The starting design is a nanobody modelled against an NAD(P)H-dependent oxidoreductase from Actinomycetes, with all three CDR loops touching the enzyme. The structures and binding effects described here come from computation, and none has been measured in a laboratory. Residues are numbered sequentially along each chain, not by an antibody scheme.

Target sequence: MAHISTAHLTEHTEEQAAAAALRGELIDEFVNASAYLYTVPMYNLTMPSVFKAWLDQIVVVGRTVRPAPAAGRPAVLISARGGSYGPEAPYHGFDYVVPTLEAILGRAELLSLDVATVVPELTLAPHTASMAPLLPKHAASMAEAHDRARYLATALTKVAA

Starting nanobody: EVQLQASGGGLVQAGGSLRLSCAASGRTFSIYHMAWFRQAPGKEREFVTAIRLDNGRTSYTDSVKGRFTISRDNAKNTVYLEMNSLKPEDTAVYYCATVPSFLIDRVTEPSDYNYWGQGTQVTVSS

Backbone model:
């Protein structure tokens, strides 16, 4: 076999090095920030797959957890959803975005951020005729989300100062 | 990891006034709700008042409406309870409490609150 390609092996090694460099950049970006804003809509009861892929890159024992160099830093998690998941909703208990991310981002043994959440609900109601009776609840949810976001922006200015 | 320090209690005659303070420290970014509960000797802990830190909305138990005022100073992470026209029935240990941001649905239920202060004694003599 006079022409076994070493370029293929070199190409795989170069791809592995590029992936490690990208992961290192994502970790450095996370560690160097003083505050965080994540917009994570609910898709099929859980987070978008691209957000999970990012989490999997930055949650690293020895770099971002145990020790957690970002511990105590403020984070805002905004999670919009088409439906409703609060205590009065038929799907209460089926939000697997906010509890999951509060754990990963916020628990002392994990990333240990100080996580505040904003949860605009019923975002499908303006576009869904059968949800027209829910338009007042959607409007109320959006108003509360905007109030919450304004409060958190002010609180971030105090912490960052 | 929120610590609450309640203060301002004391002995006062009926009709008098007191101002309680509850200062939060530690991980204060995520707290939404501050509440006061009270417990008289031999009685269960009962809801008094609460304030939402994000929008200032308040709620009061019926027996204190018009006499008690809750307020916030978000710059100091502190909530105040101004108690006027005090009655002997207001005698209790007053506790402040708070909860992480996402969990606040039942303002009056002690079991929904994760962090509690040590309490401050209010005694109203007749």
């Amino acid at each position: 076999m006079a022409h076994i390609s070493t370029a293929h092996l070199t190409e795989h090694t170069e791809e592995q090095a590029a992936a490690a460099a990208l992961r290192g950049e994502l970790i450095d970006e996370f560690v160097n920030a003083s505050a965080y804003l994540y917009t994570v809509p609910m898709y099929n009861l859980t987070m978008p797959s691209v957000f999970k892929a990012w989490l999997d890159q930055i949650v690293v024992v020895g770099r971002t957890v145990r020790p957690a160099p970002a511990a105590g830093r403020p984070a805002v998690l905004i999670s919009a959803r088409g439906g409703s998941y609060g205590p009065e909703a038929p799907y209460h208990g089926f939000d697997y975005v906010v509890p999951t991310l509060e754990a990963i981002l916020g628990r002392a043994e994990l990333l240990s951020l100080d996580v505040a959440t904003v949860v605009p609900e019923l975002t499908l109601a303006p576009h869904t005729a059968s949800m027209a009776p829910l338009l007042p609840k959607h409007a109320a949810s959006m108003a509360e989300a905007h109030d919450r976001a304004r409060y958190l922006a002010t609180a971030l200015t105090k912490v960052a100062a | 990891e929120v610590q609450l320090q309640a203060s301002g209690g004391g002995l006062v005659q009926a009709g008098g006034s007191l101002r309680l303070s509850c200062a939060a420290s530690g991980r204060t970014f995520s707290i939404y709700h501050m509440a006061w509960f009270r417990q008289a000797p031999g009685k269960e802990r009962e809801f008094v008042t609460a304030i939402r830190l994000d929008n200032g909305r308040t709620s009061y138990t019926d027996s204190v409406k018009g006499r008690f005022t809750i307020s916030r100073d978000n710059a100091k992470n502190t909530v105040y309870l101004e108690m006027n026209s005090l009655k002997p029935e207001d005698t209790a240990v007053y506790y402040c409490a708070t909860v992480p941001s996402f969990l606040i649905d039942r303002v009056t239920e002690p079991s929904d609150y994760n962090y509690w202060g040590q309490g401050t004694q209010v005694t109203v003599s007749s």

In CDR1, Arg27, Phe29 and Ser30 gather around the target strand carrying Asp114, and Phe29 also lies among hydrophobic target residues. CDR2 faces the target helix bearing Glu144, Arg148 and Tyr151. In CDR3, Phe102 rests on the target's Val98 and Val119, while framework residues Asn74 and Asn77 reach the target's Lys158. Each mutant is built from, and compared with, the best design so far, called the working design.

Q: What does Asp54Glu do in CDR2?

A: It is predicted to be very harmful. Asp54 lies against the target's Arg148 and Tyr151, but with glutamate the nanobody cannot be placed reliably, so there are no new contacts to examine. Since the charge is unchanged, the extra methylene may simply not suit the space beside this helix. Asp54 stays.

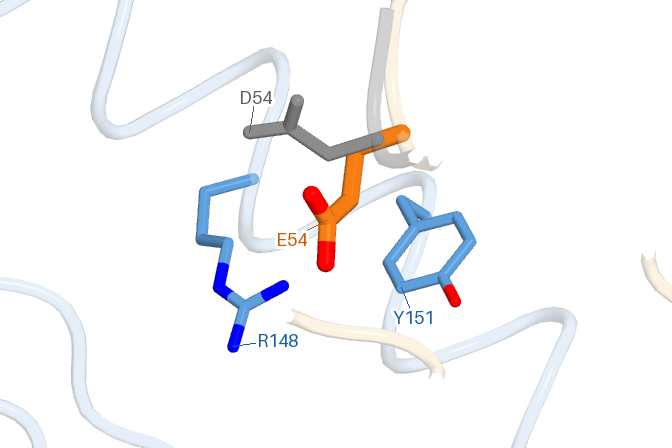
Asp54Glu is laid onto the earlier pose beside target Arg148 and Tyr151, with the old side chain gray, the new one orange and target residues blue. Throughout, dashed lines are the polar contacts of just the one model drawn; the text counts only contacts that most of the models share.

Q: How does Leu103Tyr in CDR3 fare?

A: This mutation is predicted to be helpful. Leucine has no lasting contact with the target. Tyrosine lies along the target loop of Tyr85, Gly86 and Pro87, and both touches and hydrogen-bonds to the target's Glu121. A flat ring with a polar tip seems well matched to a loop surface with an acid beside it. The mutant becomes the working design.

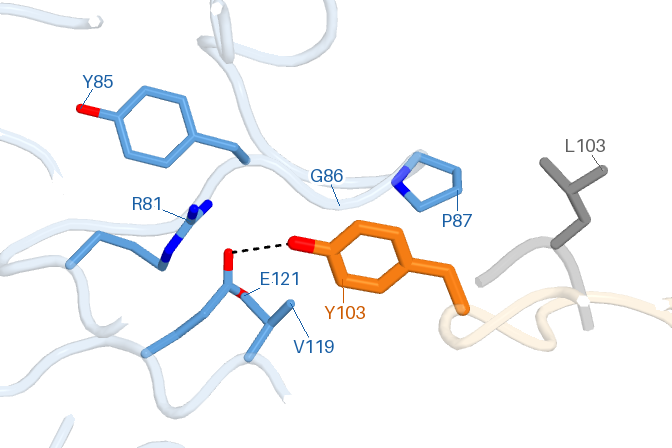
Leu103Tyr is shown with the old binder laid onto the new pose, near target Tyr85, Gly86, Pro87 and Glu121.

Q: What follows from Tyr103Ile at the same position?

A: The predicted effect is harmful. Isoleucine keeps neither the contact with the target's loop nor the hydrogen bond to its Glu121. The neighbouring binder residue Phe102 also leaves the target's Val98 and Thr117 and picks up Arg148. Neither leucine nor isoleucine engages here, which suggests that the site needs tyrosine's reach, ring or hydroxyl more than hydrophobicity alone. Tyr103 is retained.

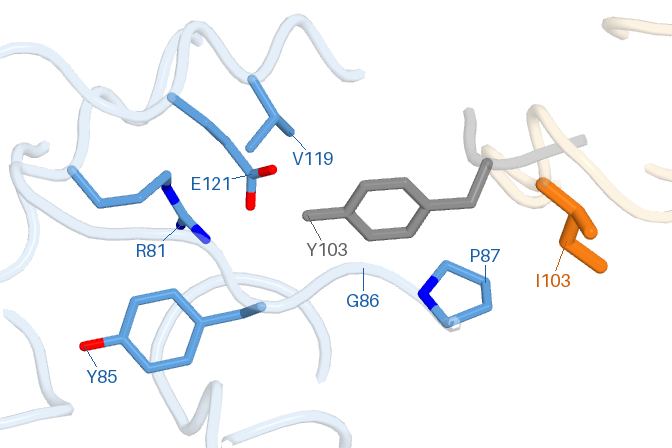
Tyr103Ile is shown near target Tyr85, Gly86, Pro87 and Glu121.

Q: What is the effect of Phe102Tyr in CDR3?

A: It is predicted to be harmless, with no real gain. Both rings rest on the target's Thr117 and Val119. The tyrosine loses contact with the target's Val98 but forms a backbone-mediated hydrogen bond with the target's Glu102, and these changes may roughly cancel. The working design keeps phenylalanine.

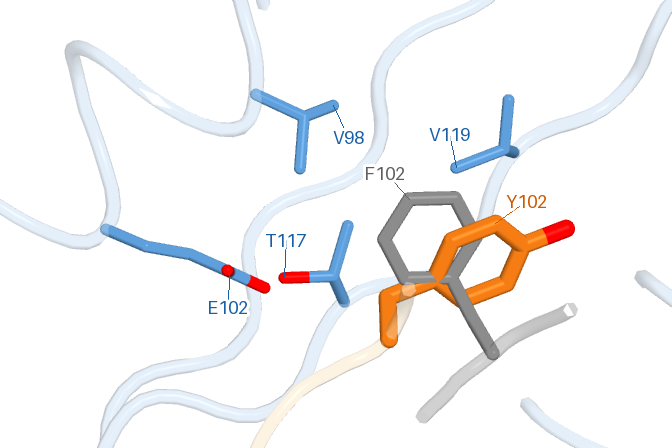
Phe102Tyr is shown among target Val98, Glu102, Thr117 and Val119.

Q: How does Asp54Val in CDR2 compare with the working design?

A: Valine is predicted to be harmful. It still touches the target's Arg148 and Tyr151 and adds Asp147, but the binder's Leu53 and Asn55 lose their contacts with that helix, and new hydrogen bonds from Tyr32 and Tyr103 do not make up the difference. Valine removes a negative charge beside an arginine, whereas glutamate keeps it and fares worse still, so aspartate's short length probably matters along with its charge. Asp54 remains.

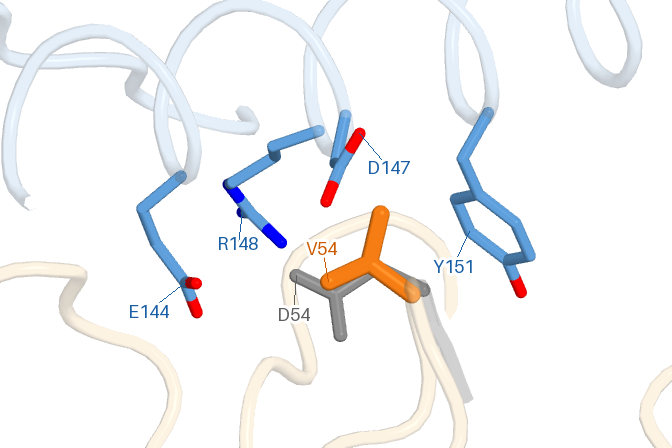
Asp54Val is shown beside target Glu144, Asp147, Arg148 and Tyr151.

Q: What happens with Ser30Gly in CDR1?

A: The change is predicted to be helpful. Serine hydrogen-bonds to the target's Asp114, while glycine only grazes the target's Val115 and Ala116. Elsewhere, the binder's Tyr32 gains contact with the target's Leu152, and Asp54 with Asp147, although the salt bridge from Arg57 to the target's Glu144 drops out and the binder's Arg52 comes close to the like-charged Arg148. These contacts do not clearly explain the gain; glycine's small size and flexibility may let the loop settle better. Gly30 is carried forward.

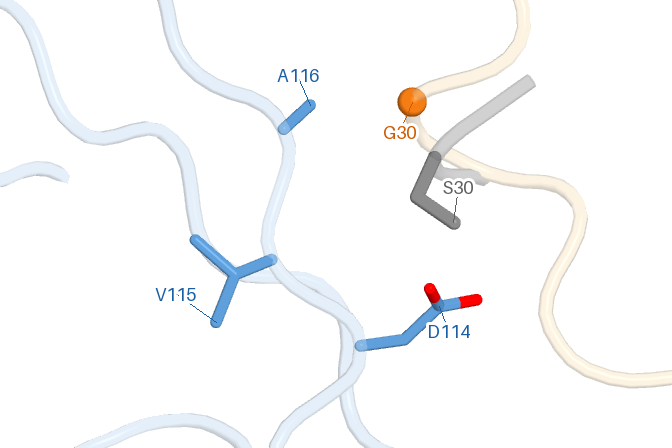
Ser30Gly is shown next to target Asp114, Val115 and Ala116.

Q: What does Ser101Arg in CDR3 bring?

A: The prediction is strongly harmful. Ser101 has no stable target contact in the working design, yet arginine leaves the complex without a dependable pose. The contacts offer no explanation, though a long, charged side chain could disturb the loop that presents the binder's Phe102 and Tyr103. Serine is kept.

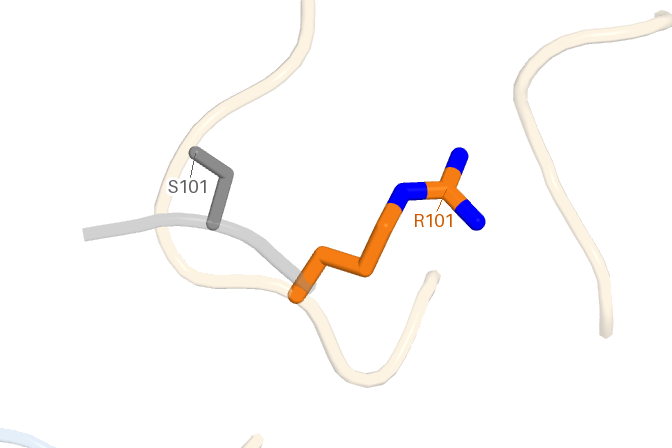
Ser101Arg is shown with no target residue close enough to be drawn.

Q: How do Phe102Tyr and Asp112Tyr, both in CDR3, fare together?

A: The pair is predicted to be harmful. Tyr102 keeps the contacts with the target's Val98, Thr117 and Val119 but lacks the backbone-mediated hydrogen bond that Phe102 now makes with the target's Arg148. Binder position 112 has no persistent contact in either form. The binder's Tyr32 also loses the target's Tyr151, and Asp54 loses Asp147. Phe102Tyr alone was neutral, but that was before Gly30, so the blame cannot be firmly assigned. Neither mutation is kept.

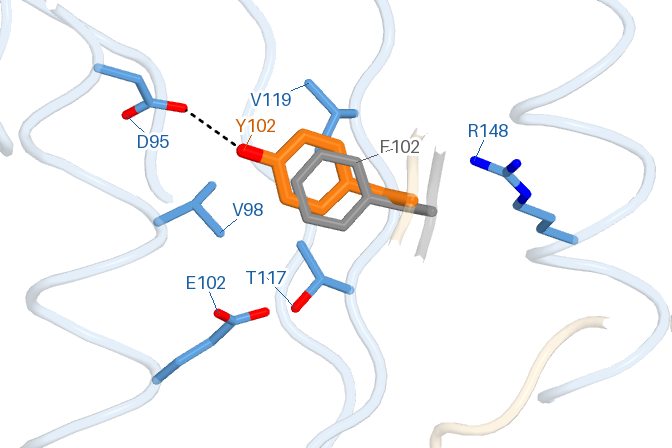
Phe102Tyr is shown near target Val98, Thr117, Val119 and Arg148.

Q: What comes of Leu53Met in CDR2?

A: Methionine is predicted to be very harmful. Leucine sits against the ring of the target's Tyr151, which methionine hardly reaches. The binder's Ile31 and Tyr32 lose Tyr151 too, and Tyr32 loses its hydrogen bond to the backbone of the target's Thr117, while Gly30 and Tyr103 find new contacts. Leucine's compact, branched shape may brace this region in a way that a flexible chain cannot. Leu53 stays.

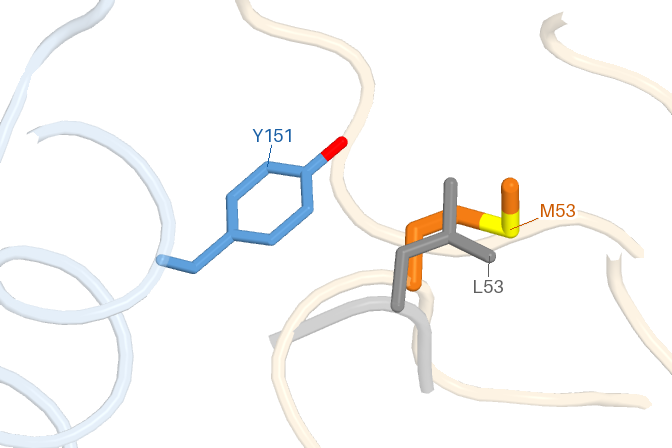
Leu53Met is shown beside target Tyr151.

Q: What does Tyr32Asp do in CDR1?

A: It is predicted to do substantial harm. Tyrosine lies against the target's Arg148, Tyr151 and Leu152 and hydrogen-bonds to the backbone of Thr117, linking helix and strand. Aspartate keeps only Arg148, with which it forms a salt bridge, while the binder's Asp54 loses its own bridge to that arginine. The new ion pair thus appears to replace an existing one, at the cost of a broad aromatic contact. Tyr32 is retained.

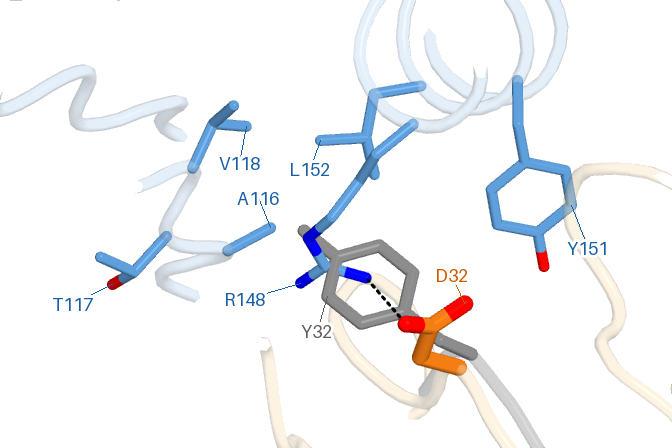
Tyr32Asp is shown among target Thr117, Arg148, Tyr151 and Leu152.

Q: What is the result of combining Pro100Lys and Glu109Leu in CDR3?

A: Together they are predicted to be helpful. Pro100 has no regular target contact, whereas lysine forms a salt bridge with the target's Asp114. Binder position 109 stays out of steady contact either way. The binder's Tyr103 also gains contact with the target's Tyr85, while Asp54 loses Asp147. The salt bridge is a plausible source of the gain, but neither mutation is tested alone. Both enter the working design.

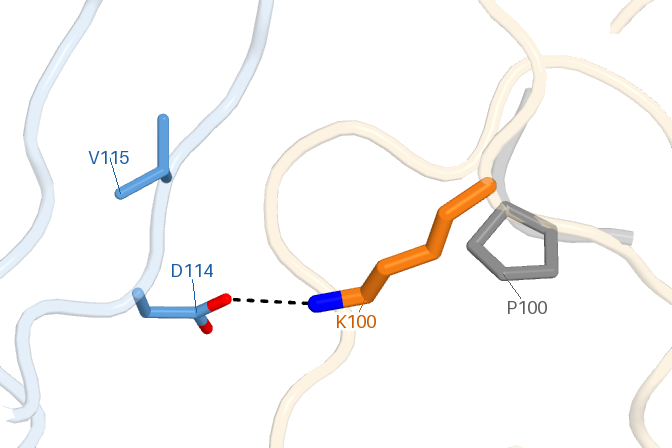
Pro100Lys is shown near target Asp114 and Val115.

Q: How does Phe29Ser in CDR1 turn out?

A: A harmful effect is predicted. Phenylalanine occupies a largely hydrophobic patch formed by the target's Pro74, Ala75, Val76, Ala116, Leu152, Ala155 and Leu156, and also contacts Asp114. Serine touches only Asp114, where it adds hydrogen bonds. These evidently do not repay the loss of so much buried nonpolar surface. Phe29 remains.

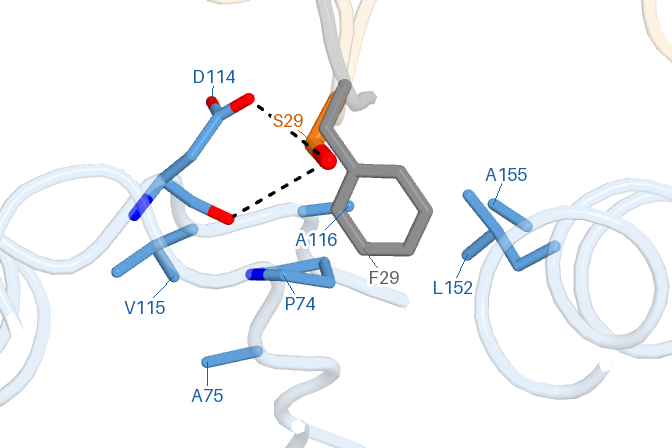
Phe29Ser is shown near target Pro74, Ala75, Asp114, Ala116, Leu152 and Ala155.

Q: What happens when His33Tyr in CDR1 is paired with Arg52Asn in CDR2?

A: This mutant is predicted to be harmful. His33 just brushes the target's Arg148, and Arg52 forms a salt bridge with the target's Glu144; neither replacement holds a contact. The binder's Ile31 and Tyr32 also lose the target's Tyr151. Removing Arg52 relieves a like-charge approach to Arg148, but that may be worth less than the bridge. The two effects cannot be separated, and both mutations are dropped.

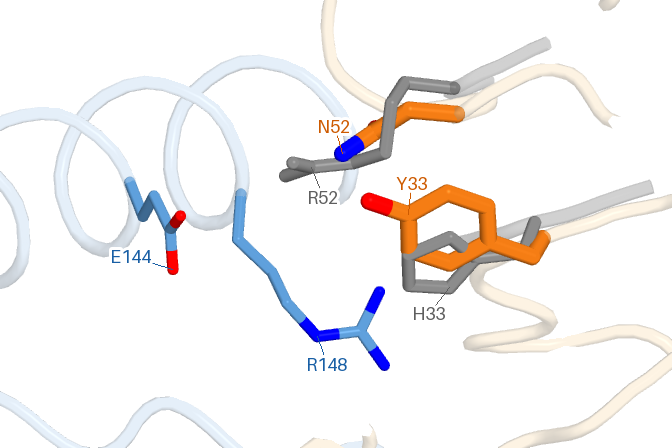
Arg52Asn and His33Tyr are shown near target Glu144 and Arg148.

Q: What is the effect of Arg27Val in CDR1?

A: It is predicted to be severely harmful. Arginine hydrogen-bonds to the backbone of the target's Ser112 and Leu113 and lies against Asp114. With valine, no trustworthy pose emerges. A short nonpolar side chain cannot supply those bonds, which may anchor this end of the loop. Arg27 is kept.

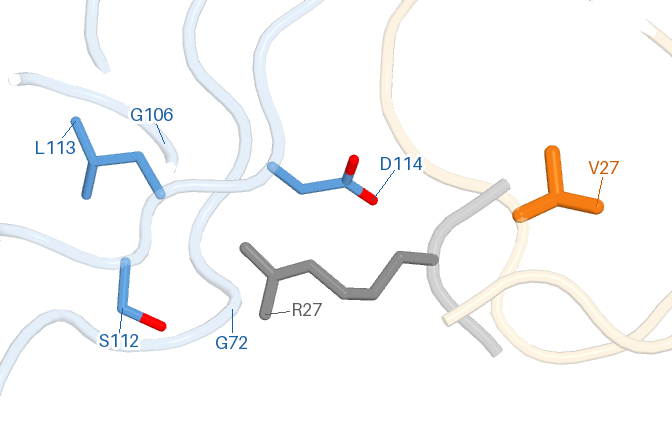
Arg27Val is laid onto the earlier pose near target Ser112, Leu113 and Asp114.

Q: What does Arg57Tyr in CDR2 change?

A: The mutation is predicted to be harmless, leaving the design about level. Arg57 bridges to the target's Glu144 in the working design, and tyrosine makes no lasting contact. That bridge seems dispensable, perhaps because the binder's Arg52 pairs with the same glutamate. The working design is unchanged.

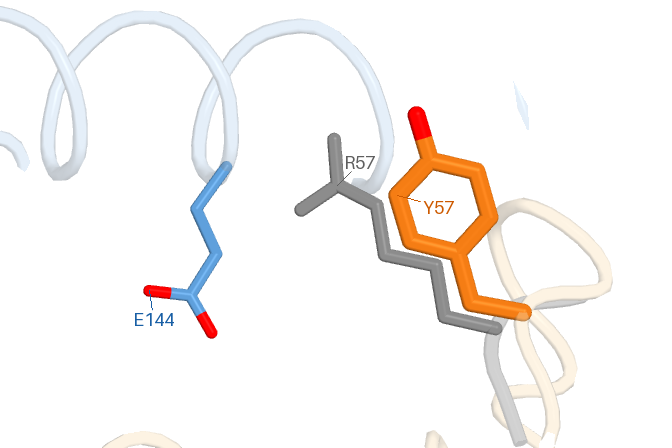
Arg57Tyr is shown near target Glu144.

The best design overall carries Ser30Gly, Pro100Lys, Leu103Tyr and Glu109Leu. It is predicted to be far better than the start, and its interface is modelled with confidence.

Final nanobody: EVQLQASGGGLVQAGGSLRLSCAASGRTFGIYHMAWFRQAPGKEREFVTAIRLDNGRTSYTDSVKGRFTISRDNAKNTVYLEMNSLKPEDTAVYYCATVKSFYIDRVTLPSDYNYWGQGTQVTVSS

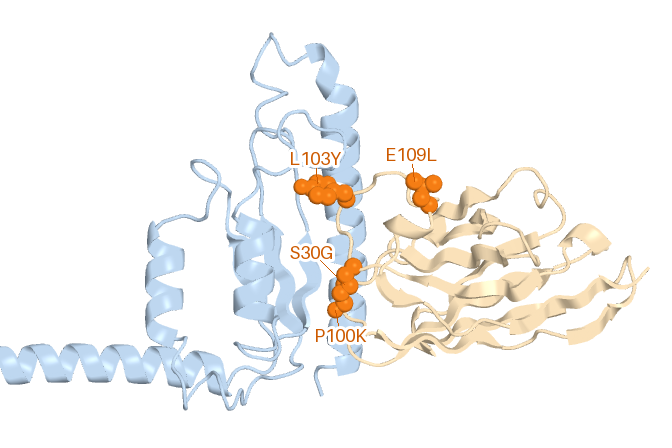
The final complex is shown with the target pale blue, the binder pale orange and the side chains that differ from the start as orange spheres.

Against this target, the predictions favor aromatic side chains at separate sites: Phe29 in the hydrophobic patch, Tyr32 between helix and strand, Phe102 over the target's Val98, Thr117 and Val119, and Tyr103 between the target's Pro87 loop and Glu121. Around the target's Asp114 strand they favor a long hydrogen-bond donor in Arg27, glycine at binder position 30, and Lys100, tested only alongside Leu109. Facing the helix, they favor branched Leu53 on the target's Tyr151, short acidic Asp54 at Arg148, and probably Arg52 at Glu144, while binder position 57 tolerates tyrosine. They argue against trading aromatic packing for small polar residues, shortening Arg27, putting an aliphatic residue at 103 or arginine at 101, and assuming that conservative swaps at binder positions 53 and 54 are safe.